# Substitutions in a minibinder against a BlaI/MecI/CopY family regulator

The target was a bacterial transcriptional regulator of the BlaI/MecI/CopY family.

Target sequence: MPDHPAINDTEWDILSELWTVERATARELADRLRASRGWAYSTVKTMLDRMVKKGLVHARQVGNVWEYTPAVQPDTARRGAWRRFVDAAFGGAMAPALEFIATDARLTRSQREKLRRLLDEGASTSARDRLGDQQP

Starting binder sequence: MEELIARIRSMPPETRRRIAVRYHLYKKFGIPPDPEGAELMREMAEKGLQSDRSIQRIMRVLLAPD

This is the structural model for those sequences.
């Protein structure tokens, strides 16, 4: 069972691009992130180097360039991020966190369904059935 | 930054928690933010407060106990 370190917002943005393209050079990622976030190449390269050491990204030499791939899958990263957020915002109390999502977060039914689907990615069908049974 | 923090601290605690929860859902799951969260993100972008340090500071203030 993979353990992954905490993923901050900058690292998340890089991983999100990598999840979209599946693999990329530092230049390709920097070009995409410059267009969407305004980040400089040096920022992206520095973050990639740290993320390789941290275990969030794999680097492989392909010819004369380094190619990067994600080391953490999207559903695993989302579950880990959710757990860390519940720790920070709800003191680790999962039931109050879920109750807040169901009521006080003011999500539409469609938004709750989207959230349930994303949390269930990579999970069995029975997990989705249990979550669906409990919704008001 | 100080002006933004002061405004966040003036919000009701339930509003701050909702903004933090909705920001997390937007950032990690792509679920659109609520109006208060969208405004906060707009202001952060206008002020150039998009670094991890700035975001973490804002989140800490949103989630701080009263």
């Amino acid at each position: 069972m993979p353990d992954h370190p905490a993923i901050n917002d900058t690292e998340w943005d890089i991983l999100s691009e990598l999840w979209t393209v599946e693999r990329a050079t530092a230049r390709e990622l920097a070009d995409r992130l410059r267009a969407s976030r305004g980040w400089a190449y040096s920022t992206v390269k520095t973050m990639l180097d740290r993320m390789v050491k941290k275990g969030l990204v794999h680097a492989r030499q392909v010819g004369n360039v380094w190619e990067y791939t994600p080391a953490v899958q999207p559903d695993t990263a989302r579950r880990g991020a959710w757990r860390r957020f519940v720790d920070a915002a709800f003191g680790g109390a999962m039931a109050p966190a879920l109750e807040f999502i169901a009521t006080d977060a003011r999500l539409t039914r469609s938004q709750r369904e989207k959230l349930r689907r994303l949390l269930d990615e990579g999970a069995s069908t029975s997990a989705r059935d249990r979550l669906g049974d409990q919704q008001p | 930054m100080e002006e933004l923090i002061a405004r966040i601290r003036s919000m009701p605690p339930e509003t701050r928690r909702r903004i933090a929860v909705r920001y997390h859902l937007y950032k990690k799951f792509g679920i659109p933010p609520d109006p208060e969260g969208a405004e906060l993100m707009r202001e952060m972008a206008e002020k150039g407060l998009q670094s991890d340090r700035s975001i973490q500071r804002i989140m800490r203030v949103l989630l701080a106990p009263d």

All structures and binding effects described here were predicted by computation, and none was measured.

## Arg18Ala

Scoring Arg18Ala suggested poorer binding than the parent, meaning the best design so far. Arg18, in binder helix 2, had packed against target Ala105 and Arg106. The mutant could not be placed confidently, but that packing probably outweighed any repulsion between the two arginines.

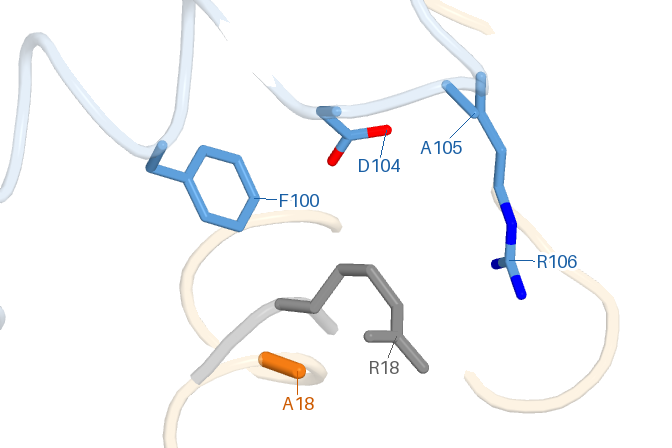
Arg18Ala near target Phe100, Asp104, Ala105 and Arg106, with the old side chain gray, the new one orange and target residues blue. Each close-up shows one of several predicted models, with close polar atoms joined by dashes; the description keeps to bonds found in a majority of the models.

## Arg17Ser

Arg17Ser made the modelled binder far less sticky, with no reliable bound structure. In helix 2, Arg17 had hydrogen-bonded to the backbone of target Ala89 and lain against Phe90 and Phe100. Serine was presumably too short for either job.

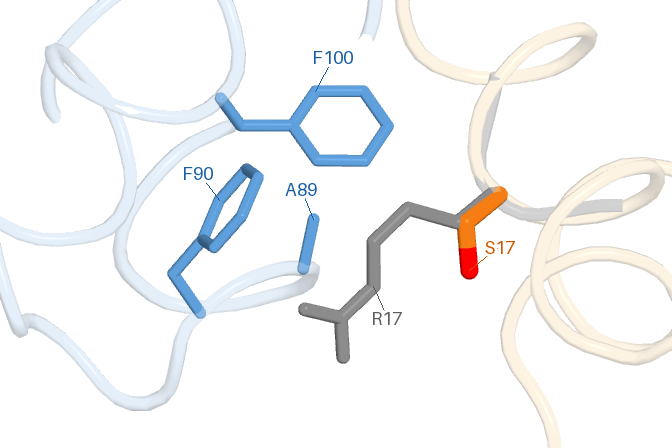
Arg17Ser laid onto the parent's pose, with target Ala89, Phe90 and Phe100.

## Ala20Asp

Ala20Asp was predicted to weaken binding sharply. This helix 2 alanine had only grazed target Phe85. The mutant's placement was uncertain, but a carboxylate would likely be costly to bury beside that ring.

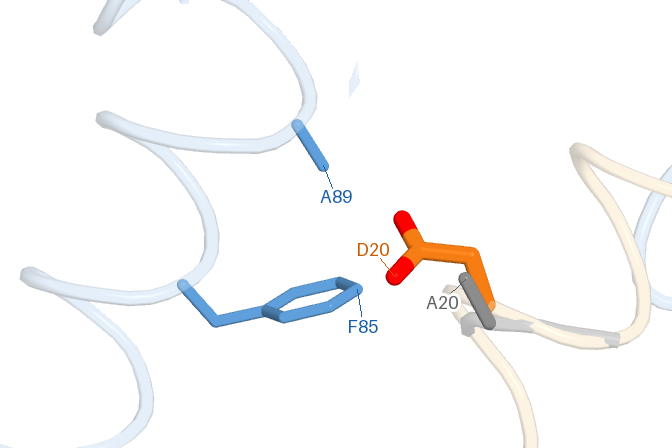
Ala20Asp superposed on the parent's pose, beside target Phe85 and Ala89.

## Ile31Leu

Scoring Ile31Leu pointed to poorer binding. Ile31, in the loop after helix 2, had rested on target Gln111 and Leu115. Leucine is similarly greasy but branches differently, so shape may have mattered, though no dependable model emerged to show how.

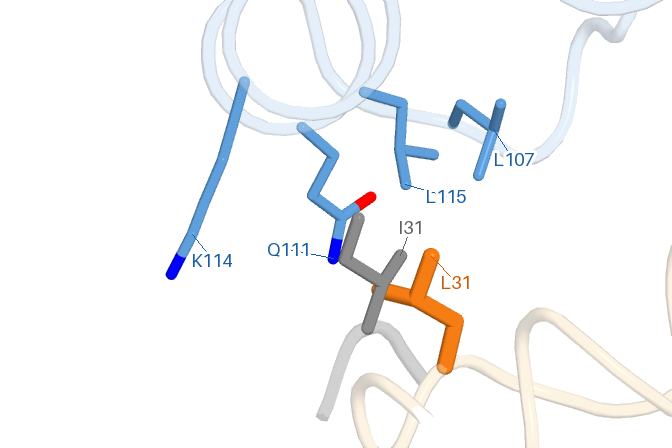
Ile31Leu with target Leu107, Gln111, Lys114 and Leu115.

## Leu25Thr/Lys27Ser

Leu25Thr/Lys27Ser left the binder much less sticky in the calculation, and without a settled pose. In helix 2, Leu25 had packed on target Leu107 and Leu115, while Lys27 had lain against target Asp9 and formed a salt bridge with Asp13. Losing either hydrophobic bulk or charge could have been responsible.

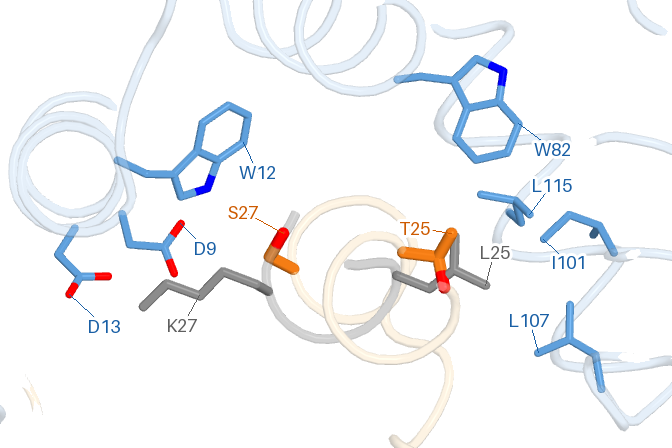
Leu25Thr/Lys27Ser laid onto the parent's pose, with target Asp9, Asp13, Leu107 and Leu115 among the residues drawn.

## Lys27Leu

Lys27Leu was predicted to weaken binding, and its position on the target was unresolved. Leucine offered carbon for packing but could not replace the salt bridge to target Asp13. The positive charge seemed useful despite target Arg37 nearby.

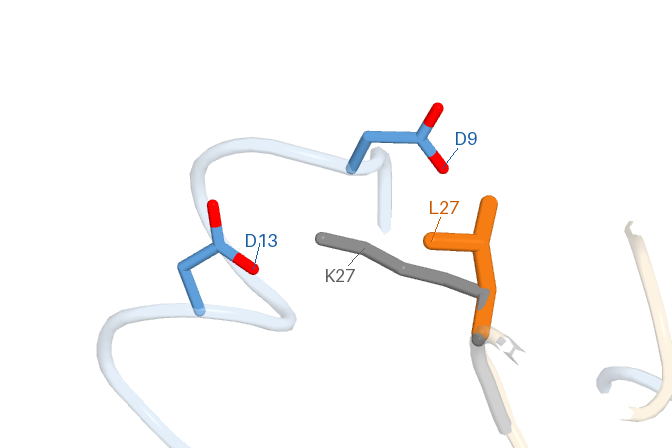
Lys27Leu beside target Asp9 and Asp13.

## Val21Ser

Scoring Val21Ser indicated much poorer binding, with no trustworthy complex. Val21, in helix 2, had nestled among target Phe85, Phe90 and Phe100. A small polar side chain would probably leave that aromatic cluster underfilled.

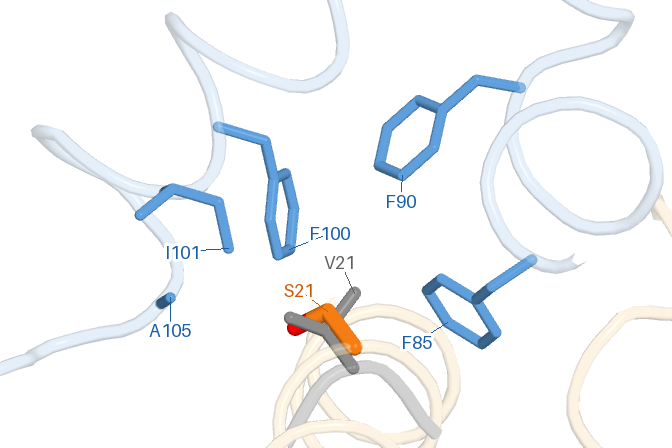
Val21Ser superposed on the parent's pose, near target Phe85, Phe90, Phe100, Ile101 and Ala105.

## Lys28Arg/Asp52Asn

Lys28Arg/Asp52Asn made the modelled binder stickier and became the parent. In helix 2, Arg28 kept the lysine's salt bridge to target Asp9 and packing on Trp12 and Ala81, while adding packing on Asp9 and a hydrogen bond to the Ile7 backbone.

In helix 4, Asn52 retained hydrogen bonds to target Asn8 and Thr10, but lost the aspartate's bond to the Asp9 backbone and its packing on Thr10. Arginine's extra reach or the removal of a negative charge near Asp9 may have helped, but neither substitution was tested alone.

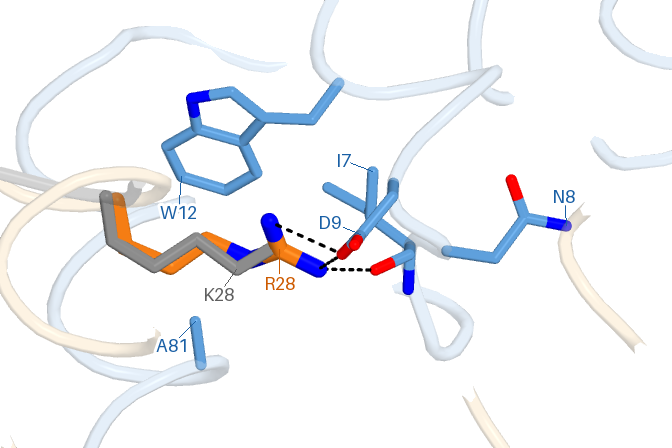
Lys28Arg with target Ile7, Asn8, Asp9, Trp12 and Ala81.

## Lys27Asp

Lys27Asp was predicted to weaken binding greatly. It replaced the salt-bridge partner of target Asp13 with another acid. No firm pose resulted, but repulsion from target Asp9 and Asp13 was a plausible cause.

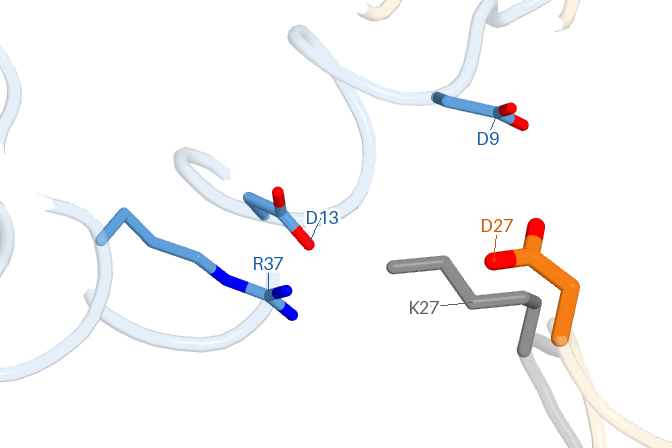
Lys27Asp near target Asp9, Asp13 and Arg37.

## Leu25Ile/Met59Ile

Scoring Leu25Ile/Met59Ile suggested far poorer binding, and the complex was poorly defined. Binder Leu25 had packed against target Leu107 and Leu115, whereas Met59, in helix 4, had only brushed target Phe85. Isoleucine's branching near the backbone might have spoiled the fit or the binder's own packing at either site.

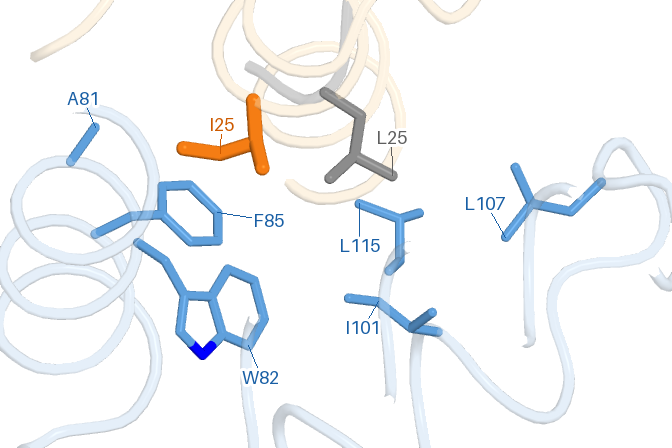
Leu25Ile among target Ala81, Trp82, Phe85, Ile101, Leu107 and Leu115.

## Lys27Arg

Lys27Arg rendered the binder stickier in the prediction and was carried forward. Arginine kept the salt bridge to target Asp13, added one to Asp9 and hydrogen-bonded to the Asp9 backbone, although a backbone bond to Trp12 dropped out of this model. Its broad guanidinium group appeared better able to serve both acids.

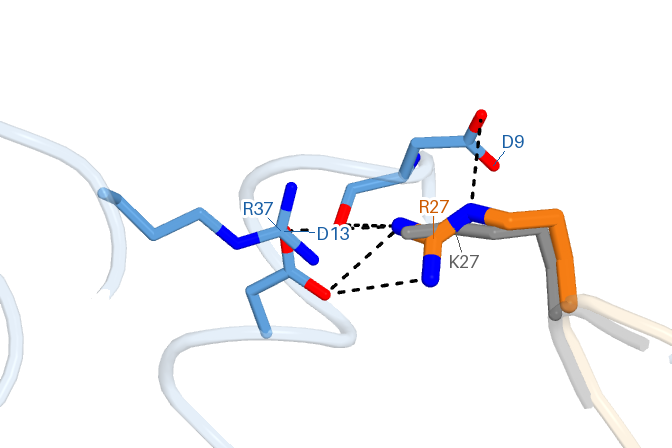
Lys27Arg with target Asp9, Asp13 and Arg37.

## Ala20Gln

Ala20Gln was predicted to weaken binding severely. Where alanine had skimmed target Phe85, glutamine found no consistent partner. Binder Pro32 gained packing on target Gln111, but binder His24 lost target Trp82 and binder Asn52 lost target Asn8. Together with Ala20Asp, this suggested that larger polar residues here disturbed the binder's seating.

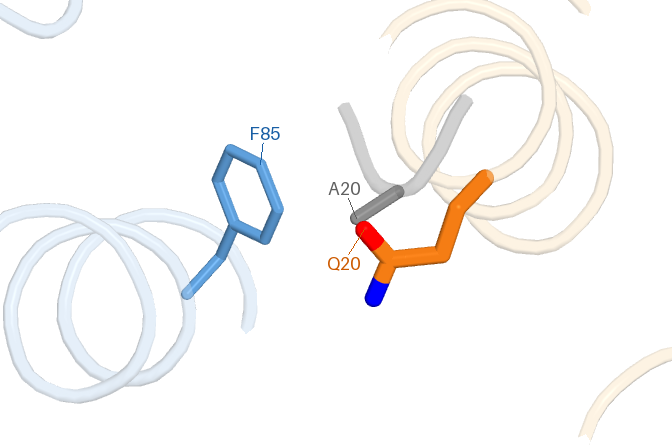
Ala20Gln beside target Phe85.

## Arg28Gly

Scoring Arg28Gly indicated much poorer binding and gave no convincing pose. Glycine removed the side chain that had engaged target Ile7, Asp9, Trp12 and Ala81, and may also have loosened helix 2.

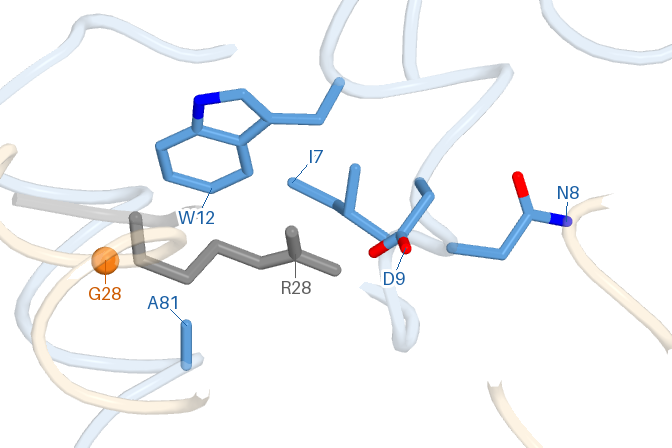
Arg28Gly laid onto the parent's pose, with target Ile7, Asn8, Asp9, Trp12 and Ala81.

## Arg27Phe

Arg27Phe made the binder far less sticky by computation, leaving its placement in doubt. A phenyl ring could not reproduce the salt bridges to target Asp9 and Asp13, so bulk seemed no substitute for charge.

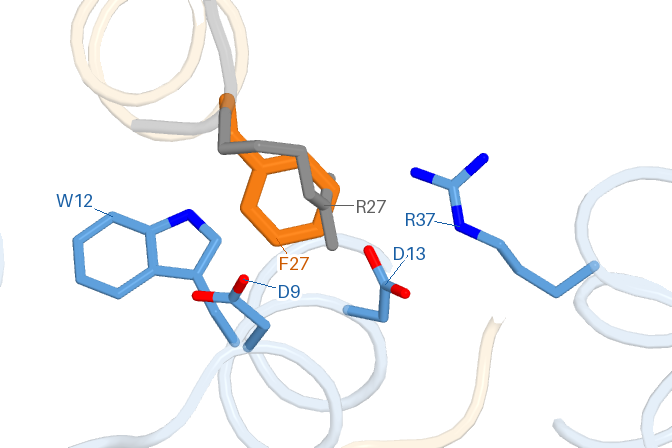
Arg27Phe near target Asp9, Trp12, Asp13 and Arg37.

## Arg22Leu

Arg22Leu was predicted to weaken binding substantially. From helix 2, Arg22 had hydrogen-bonded to the backbone of target Ala105 and Arg106 and packed on Ala105 and Leu107. Leucine kept only the Ala105 packing. Binder Ala20 settled onto target Phe85, but binder Arg18 lost its packing on Ala105 and Arg106, suggesting that the hydrogen bonds had secured this whole edge.

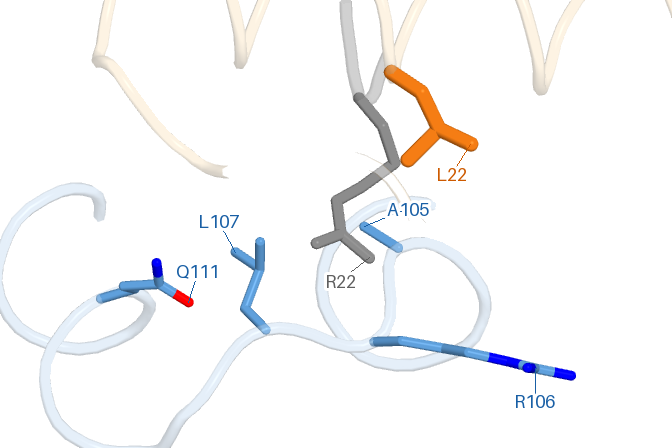
Arg22Leu with target Ala105, Arg106, Leu107 and Gln111.

## His24Phe

Scoring His24Phe suggested better binding, and this mutant became the parent. Both rings packed from helix 2 onto target Ala81, Trp82 and Phe85, so new partners did not explain the gain. The less polar phenylalanine probably suited that hydrophobic surface better.

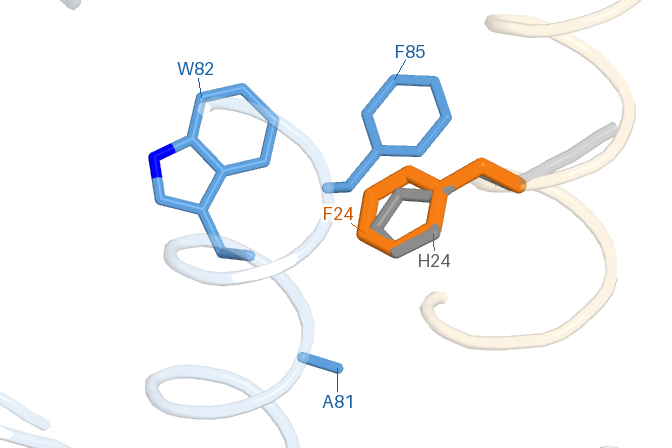
His24Phe against target Ala81, Trp82 and Phe85.

## Pro13Glu/Glu14Arg

Pro13Glu/Glu14Arg made the modelled binder stickier, and both helix 2 substitutions were kept. Position 13 had no stable target contact before or after. Glu14 had just grazed target Phe100, whereas Arg14 packed against target Asp104 and formed a salt bridge with it. Binder Arg18 also gained packing on Asp104. The new ion pair was an appealing explanation, but an effect of replacing the proline could not be excluded.

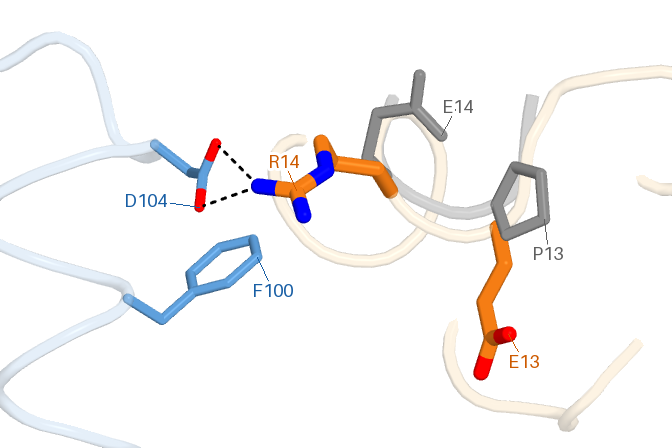
Pro13Glu/Glu14Arg with target Phe100 and Asp104.

## Arg27Glu

Arg27Glu was predicted to weaken binding. The salt bridges and hydrogen bonds at this position disappeared, leaving a carboxylate near target Asp9 and Asp13. Binder Arg28 regained a backbone hydrogen bond to target Arg78, but binder Phe29 lost target Trp82 and binder Ile55 lost Asp9. Charge repulsion was the likely cause, though the contacts did not explain why the penalty was milder than for Arg27Phe.

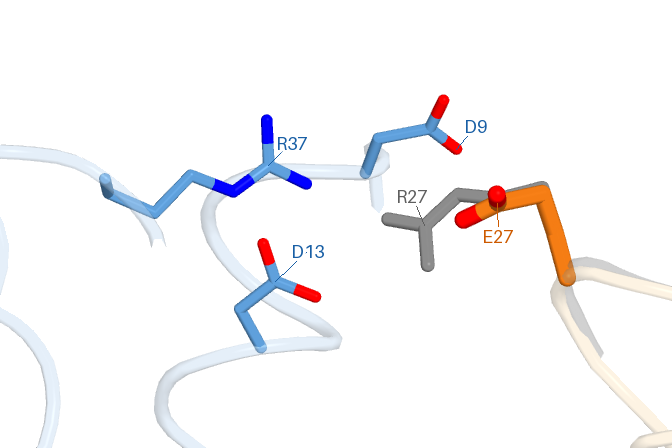
Arg27Glu near target Asp9, Asp13 and Arg37.

## What the predictions favor

The best design carried Pro13Glu/Glu14Arg/His24Phe/Lys27Arg/Lys28Arg/Asp52Asn. It was predicted to bind far better than the starting design, with a confidently modelled interface.

Final binder sequence: MEELIARIRSMPERTRRRIAVRYFLYRRFGIPPDPEGAELMREMAEKGLQSNRSIQRIMRVLLAPD

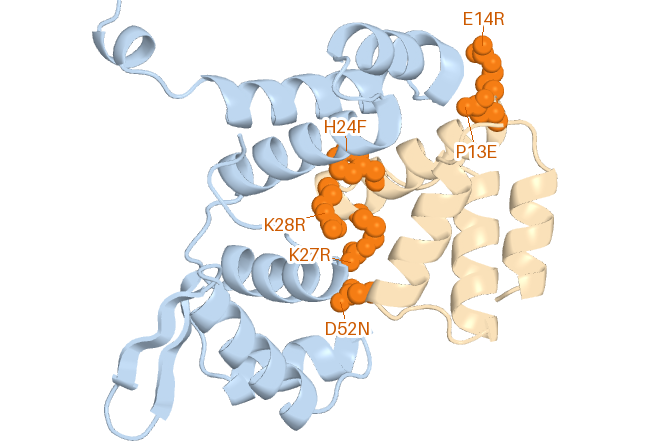
The final complex, with the target pale blue, the binder pale orange and side chains that differ from the start as orange spheres.

Binder helix 2 carried most of the interface. At its center, the predictions favored hydrophobic side chains, with Val21 among target Phe85, Phe90 and Phe100, and Phe24 against target Ala81, Trp82 and Phe85. Binder Leu25 and Ile31, along with the untested Phe29, covered the patch around target Leu115. Position 20 did best as a small alanine.

Around this core, the predictions favored long, basic side chains. Binder Arg17 and Arg22 hydrogen-bonded to target backbone, Arg18 packed around target Ala105, and Arg27 paired with target Asp9 and Asp13. Binder Arg28 at target Asp9, Arg14 at target Asp104 and Asn52 at target Asn8 and Thr10 also belonged to the best design, though each arrived in a double mutant.

The predictions argued against shortening the arginines at 17, 18, 22 and 28, placing acidic or hydrophobic residues at 27, or putting polar ones at 20 and 21. Even exchanges between leucine and isoleucine were disfavored, alone at 31 and as part of a double mutant at 25.